The starting design is an 87-residue helical minibinder with no settled predicted position on its target, human U6 snRNA-associated Sm-like protein LSm3. All structures and binding outcomes here are computed by a predictive model, not measured.

Target sequence: ADDVDQQQTTNTVEEPLDLIRLSLDERIYVKMRNDRELRGRLHAYDQHLNMILGDVEETVTTIEIDEETYEEIYKSTKRNIPMLFVRGDGVVLVAPPLRVG

Starting binder sequence: SARLRTMLMLVRAYENNELVVIEEDADDLEALRNPIKGLLEQAEKYRRENYDKFSDEDRAIVEEVIAISKRLVVRLKKEVEELRAAQ

Computed backbone of the complex, before any changes:
């Protein structure tokens, strides 16, 4: 681990790869461009954020407009994927997973 | 070691067609080669740095990881070439 950043007023992760490197073999949250969210164990990655995740919970959210009220309706579908390849060019955000419980 | 067992699980899962790739077009498969190559390089580095400290089981695991990873890199290259020729 590298603690040399104590000289700065904020502790900023400069690139997503820094977080990903720290998350190897740990659970990670990945937000994708297509309203897809992934929570899984990071098994492998590369410099382009291509990743292999395990024990993945995928959540896909769609937004529909109620024809009568004109309000947004959010619908979510979840599935479990034992092992998933993720393209790095579709990744919007990587983060530690939120605690669920 | 736990990391070696995870690496072995990953490469076996791919070899057994257990890895989900959503679109499986040539670009997706070419991109998949990169983390597999990274795994191979990590396994080779880990072997180089730790071989004298490995148990017999860890030595067998790391050699299997390396062997499978090499086959996968070659297989993926061939699959990408075949898909691009068909497109």
């Amino acid at each position: 681990a590298d603690d040399v950043d104590q000289q700065q007023t904020t502790n900023t992760v400069e690139e997503p790869l820094d977080l990903i490197r720290l998350s190897l073999d740990e659970r990670i949250y990945v937000k994708m461009r297509n309203d897809r969210e992934l929570r899984g164990r990071l098994h492998a990655y590369d410099q382009h954020l291509n990743m292999i995740l395990g024990d993945v919970e995928e959540t896909v959210t769609t937004i529909e407009i109620d024809e009568e009220t004109y309000e947004e309706i959010y619908k979510s579908t979840k599935r479990n994927i034992p092992m998933l390849f993720v393209r790095g060019d579709g990744v919007v955000l990587v983060a530690p997973p939120l605690r669920v419980g | 070691s736990a990391r070696l067992r995870t690496m072995l699980m990953l490469v076996r899962a791919y070899e057994n067609n257990e890895l989900v790739v959503i679109e499986e077009d040539a670009d997706d498969l070419e991109a998949l080669r990169n983390p597999i190559k990274g795994l191979l390089e990590q396994a080779e580095k880990y072997r180089r740095e730790n071989y004298d400290k490995f148990s017999d089981e860890d030595r067998a695991i790391v050699e299997e990881v390396i062997a499978i990873s090499k086959r996968l890199v070659v297989r993926l290259k061939k699959e990408v070439e075949e898909l691009r020729a068909a497109q």

Each trial edits the parent sequence, meaning the best binder so far.

## Trial 1: I22M/G38M

Binder I22 lies in the loop after helix 1 and G38 in helix 2, neither with reliable contacts. Against the start, I22M/G38M is predicted to give a better binder, and both edits carry forward. A defined pose appears, with M22 against target L84 and M38 against target D46. The flexible methionines may add packing surface, though their contributions cannot be separated.

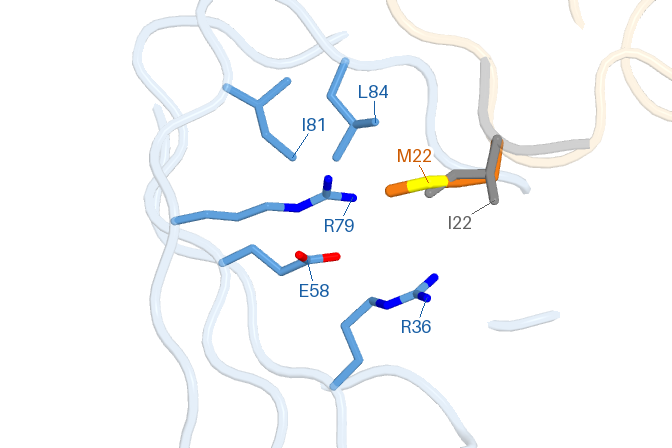
I22M near target R36, I81 and L84, with the old side chain gray, the new one orange and target residues blue. Only one of the repeated predictions is pictured each time, with dashes for its possible hydrogen bonds; a bond that most other predictions lack is treated as absent in the text.

## Trial 2: R3W/V21W/A31Q

In helix 1, binder R3 touches target L24, forms a salt bridge with target D25 and hydrogen-bonds to the target H43 backbone. Binder V21 and A31 meet target F85, and A31 also reaches target R87. Applied to the parent sequence, the edits disfavor predicted binding. The pose becomes uncertain, perhaps through lost arginine bonds or crowding around target F85.

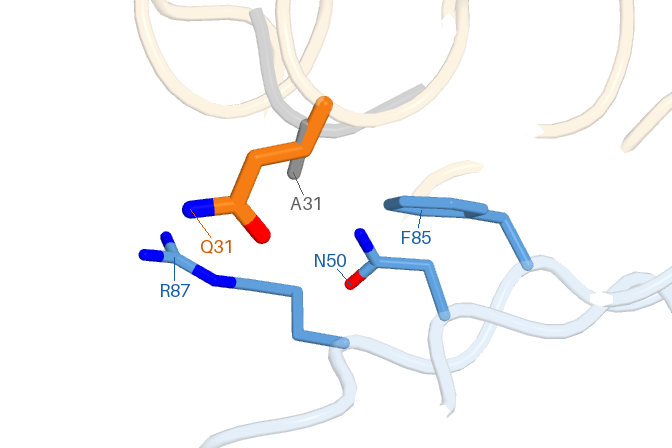
A31Q beside target N50, F85 and R87.

## Trial 3: T6K/M22I/V73I

Binder T6 rests on target D25 and H43, and M22 on target L84; V73, in helix 3, has no lasting contact. Once the edits are introduced, the modelled interaction weakens. No dependable pose remains. Restoring I22 may undo the earlier gain, but the other edits could also be responsible.

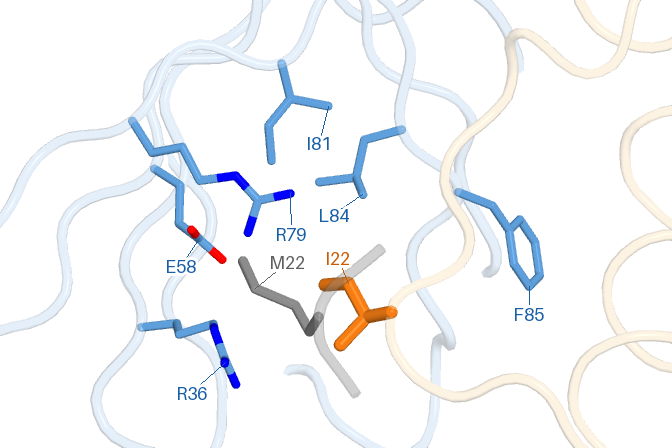
M22I near target I81, L84 and F85.

## Trial 4: M9S/A13L

In helix 1, binder M9 lies against target H43 and A13 grazes target M83. M9S/A13L leaves predicted binding about where it was and is not kept. The binder's placement becomes unreliable, however, so this is weak evidence of tolerance.

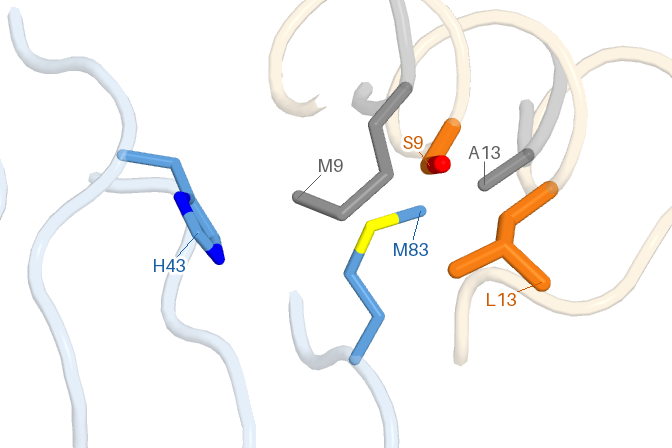
M9S/A13L beside target H43 and M83.

## Trial 5: R3Y/T6N

Binder R3 and T6 together cover target L24, D25 and H43. Per the model, R3Y/T6N probably impairs recognition of the target. The new contacts cannot be assigned. Tyrosine lacks the charge to pair with target D25, a plausible cost also shared by W3.

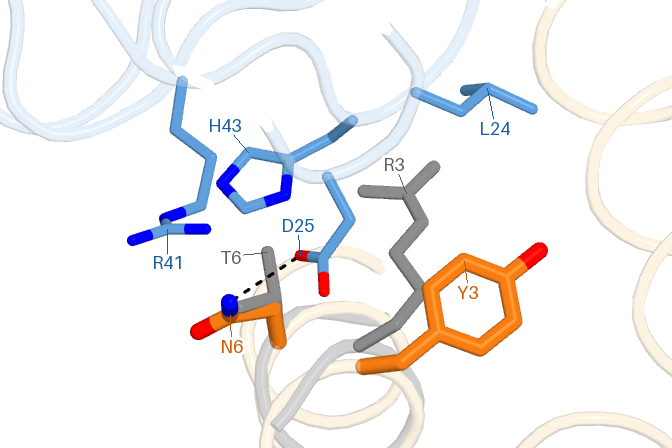
R3Y/T6N near target L24, D25 and H43, with the old binder overlaid on the new pose.

## Trial 6: V21F/M22Q/D27E

Binder V21 and M22 pack against target F85 and L84 respectively, while D27 skims target R87. The edits are predicted to make a far better binder, which becomes the parent sequence. F21 stays on target F85, Q22 and E27 make only glancing contacts, and binder A31 leaves target R87. Aromatic packing by F21 may help, but it is not tested alone.

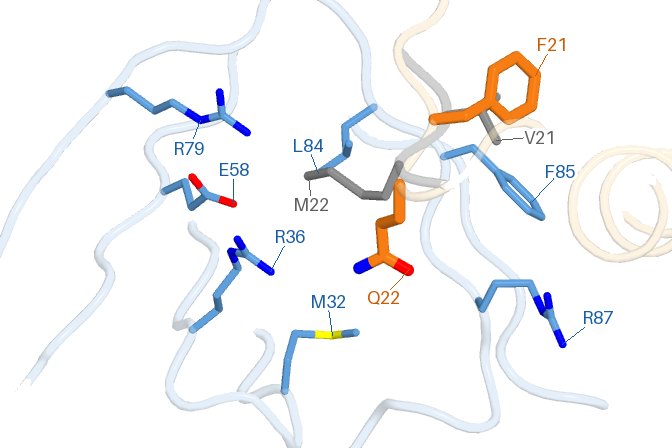
M22Q/V21F near target M32, L84, F85 and R87.

## Trial 7: L10I/E27D/P35L

Binder L10 touches target H43 and I52, and E27 brushes target R87. P35, in helix 2, sits on target A44, Y45, D46 and N50. Applied together, the edits strongly favor predicted binding, and all carry forward. I10 and D27 keep the same partners, while L35 meets target Y45, N50 and I52. Several contacts elsewhere drop out, including binder L32 on target I52. Leucine plausibly suits this partly nonpolar strand surface and restores a helical backbone hydrogen bond that proline cannot donate, though its share of the gain is unknown.

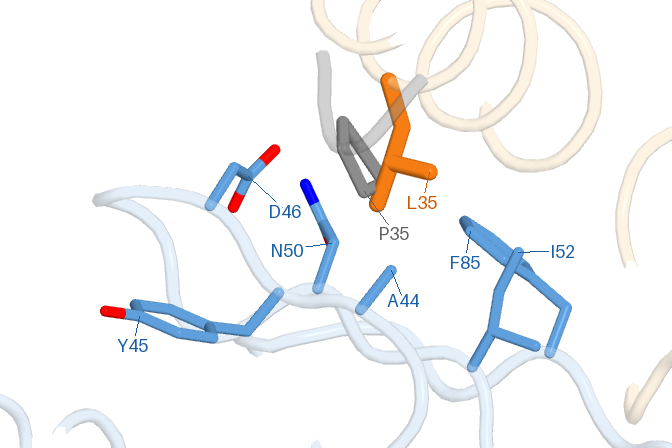
P35L among target Y45, D46, N50 and I52.

## Trial 8: F21W/A31Y/L35H

Binder F21 and A31 touch target F85, and L35 covers target Y45, N50 and I52. With these edits, the modelled interaction weakens sharply. Yet W21 retains target F85, Y31 adds target R87, and H35 spreads across more of the strands. Contacts alone do not explain the loss; burying polar histidine or crowding large rings together may be costly.

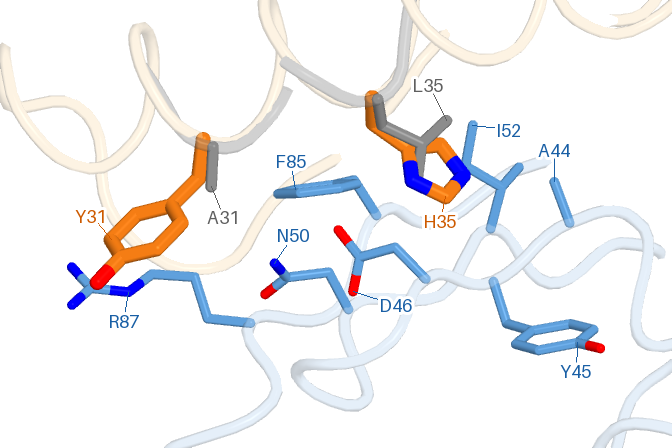
L35H/A31Y near target Y45, I52, F85 and R87.

## Trial 9: F21V/Q22M/V65I

Binder F21 rests on target F85, Q22 skims target N34, R36, L84 and F85, and V65 in helix 3 has no steady partner. The edits leave computed binding essentially where it was. V21 still meets target F85, M22 packs against target R36, L38 and L84, and I65 stays uninvolved. The F21/Q22 pair therefore seems dispensable in this parent sequence, despite the result of trial 6.

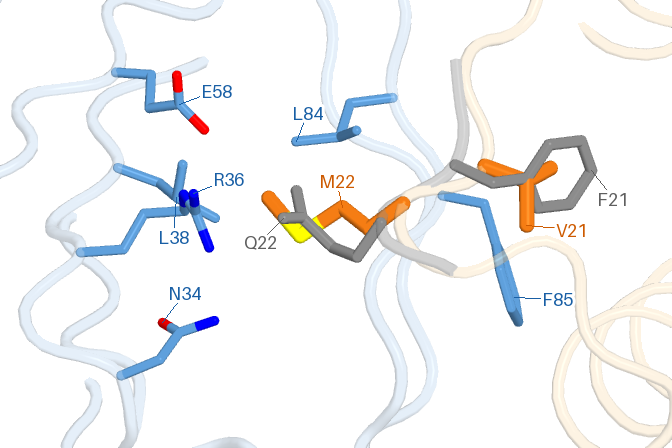
Q22M/F21V beside target R36, L38, L84 and F85.

## Trial 10: I10T/D27Y/L35F

Binder I10 contacts target H43 and I52, D27 grazes target R87, and L35 lies on target Y45, N50 and I52. Per the model, the edits probably impair recognition severely. T10 hydrogen-bonds to target H43 and still touches I52, Y27 finds no steady partner, and F35 packs broadly. Binder D28 loses its salt bridge to target R87. That loss, or polarity at position 10, may outweigh the added packing.

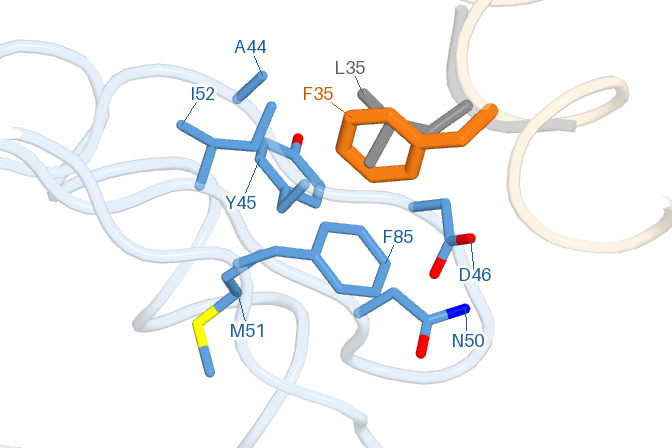
L35F among target Y45, N50, M51, I52 and F85.

## Trial 11: Q22M/L35F

Binder Q22 lightly touches the area around target L84, and L35 sits on the target Y45 patch. Q22M/L35F is predicted to leave the binder about unchanged. M22 meets target M32, R36 and L84, and F35 adds target A44, D46 and F85, while binder I10 leaves target H43. Phenylalanine seems acceptable here, pointing toward I10T or D27Y as the liability in trial 10.

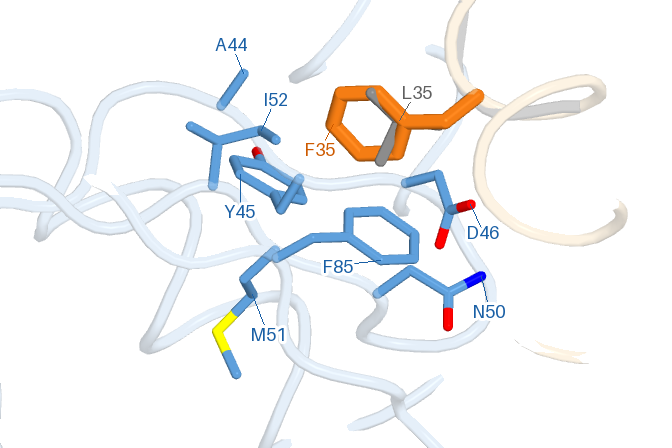
L35F near target Y45, I52 and F85, with the old binder overlaid on the new pose.

## Trial 12: F21V/Q22W

Binder F21 packs against target F85, which Q22 only brushes. Applied to the parent sequence, F21V/Q22W is roughly binding-neutral in the model. V21 keeps its partner, and W22 spans target M32, R36, L38, E58 and L84, hydrogen-bonding to E58. As in trial 9, extra contact at position 22 brings no evident advantage.

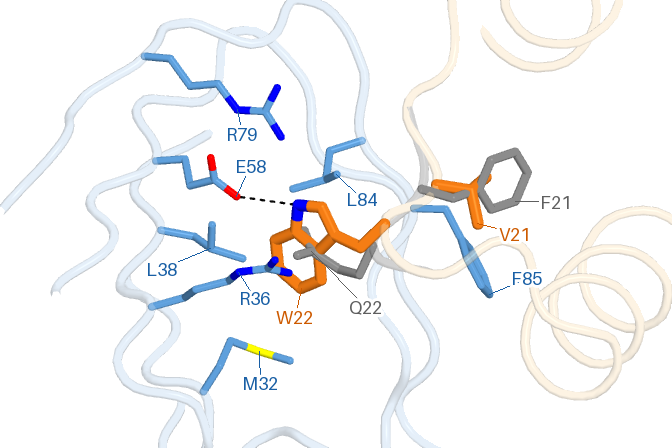
Q22W/F21V near target R36, E58, L84 and F85.

## Trial 13: E15D/L19G/F21E

Binder E15 has no steady contact, loop residue L19 covers target M83, L84 and F85, and F21 also meets F85. Once the edits are introduced, the predicted interaction persists largely unaltered. G19 makes a backbone hydrogen bond with target M83 as binder V20 loses its own, and E21 forms a salt bridge with target R79. These bonds, with new packing on target M83, may offset the lost side chains.

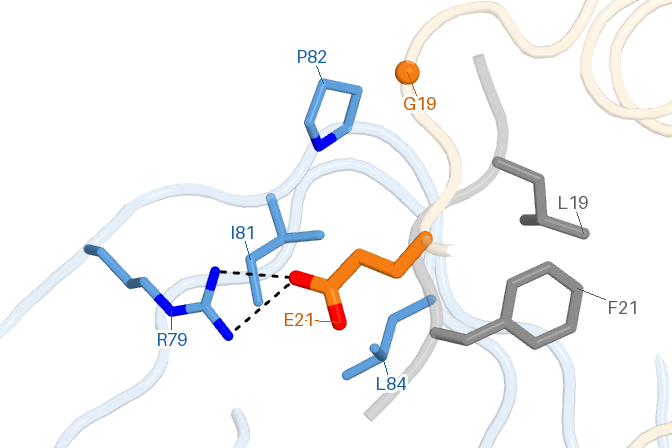
L19G/F21E near target R79, I81 and L84, with the old binder overlaid on the new pose.

## Trial 14: I10S/A31T/L35R

Binder I10 and L35 both touch target I52, while A31 meets target F85. Placed in the parent sequence, the edits shift predicted binding very unfavorably. The binder loses its defined placement, probably because polar and charged groups now occupy a face that relied on nonpolar packing.

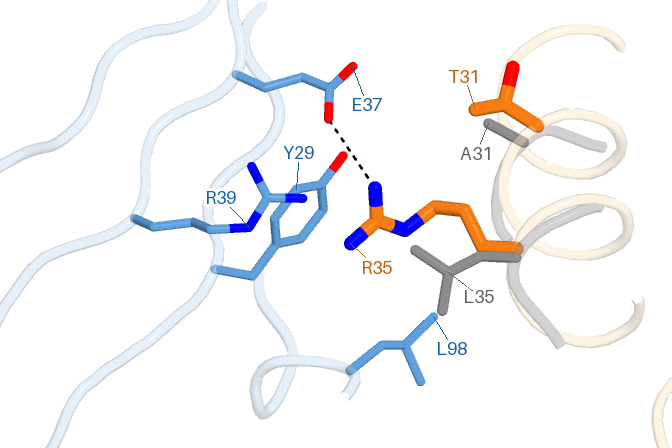
L35R/A31T near target Y29, E37, R39 and L98, with the old binder overlaid on the new pose.

## Trial 15: D27E/D28S

Binder D27 skims target R87, and D28 forms a salt bridge with it. Per the model, D27E/D28S probably leaves recognition intact. S28 hydrogen-bonds to target R87, and the binder's own D25 takes over the salt bridge, which may compensate.

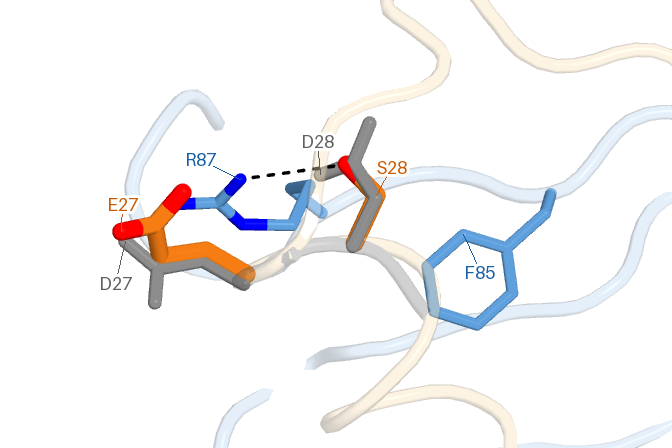
D28S/D27E beside target F85 and R87.

## Trial 16: F21E/L35F

Binder F21 lies on target F85, and L35 on target Y45, N50 and I52. F21E/L35F is predicted to give a poorer binder. F35 again packs widely, but E21 hardly reaches target F85 and lacks the salt bridge of trial 13. Uncompensated loss of loop packing is a likely cause.

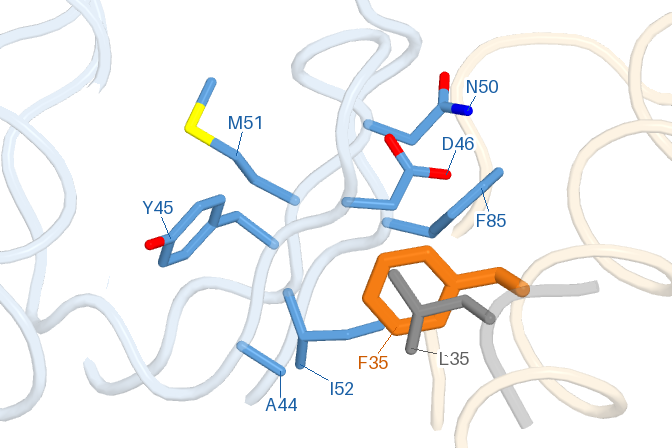
L35F among target A44, Y45, I52 and F85.

## Trial 17: D27E/D28S/L35F

Binder D27 and D28 face target R87, and L35 the target Y45 patch. Together, the edits are about neutral for computed binding. Binder S28 and D25 engage target R87 as in trial 15, so the wider reach of F35 appears to add nothing.

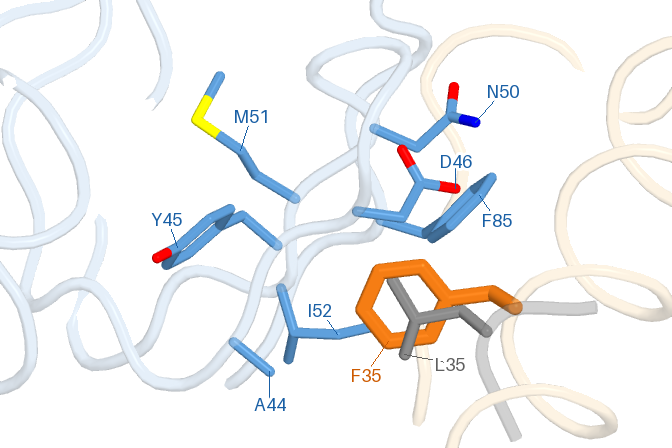
L35F beside target Y45, D46, N50 and I52.

## Trial 18: T6K/I10M

Binder T6 touches target H43, and I10 touches target H43 and I52. Once T6K/I10M is introduced, the modelled interaction weakens slightly. K6 gains a salt bridge to target D25 and a hydrogen bond to the target H43 backbone, M10 adds target A44, and binder L35 slips off target N50. The contacts offer no clear explanation, though ordering longer, flexible side chains may carry a cost.

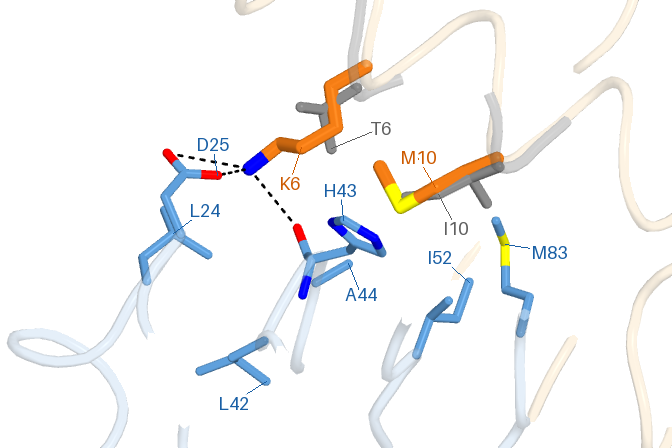
I10M/T6K near target D25, H43, A44 and I52.

## The best design and what the target wants

The trial 7 design is the best overall and is predicted to bind far better than the start, from which it differs by L10I/V21F/I22Q/P35L/G38M.

Final binder sequence: SARLRTMLMIVRAYENNELVFQEEDADDLEALRNLIKMLLEQAEKYRRENYDKFSDEDRAIVEEVIAISKRLVVRLKKEVEELRAAQ

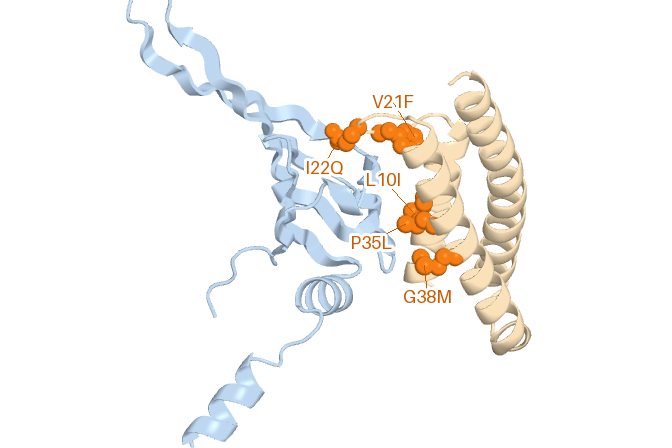
The final complex, with the target pale blue, the binder pale orange and side chains that differ from the start as orange spheres.

The predictions favor a largely nonpolar binder face across the target's strands. In helix 1, M9, I10 and A13 cover target H43, I52 and M83. In helix 2, A31 and L32 meet target F85, M38 meets target D46, and leucine or phenylalanine at 35 covers target Y45 and I52. Between the helices, binder L19 and F21 pack against target F85, and V20 pairs its backbone with target M83 and F85. Valine can also serve at 21, and position 22 accepts glutamine, methionine or tryptophan.

Around that face, the favored designs keep binder R3 against target D25, T6 against target H43, and an acidic side chain within reach of target R87. The predictions argue against polar residues at binder positions 10 and 35, larger ones at 31, and removing loop packing without a replacement, although each caution comes from combined edits. Additional contacts alone do not reliably improve predicted binding.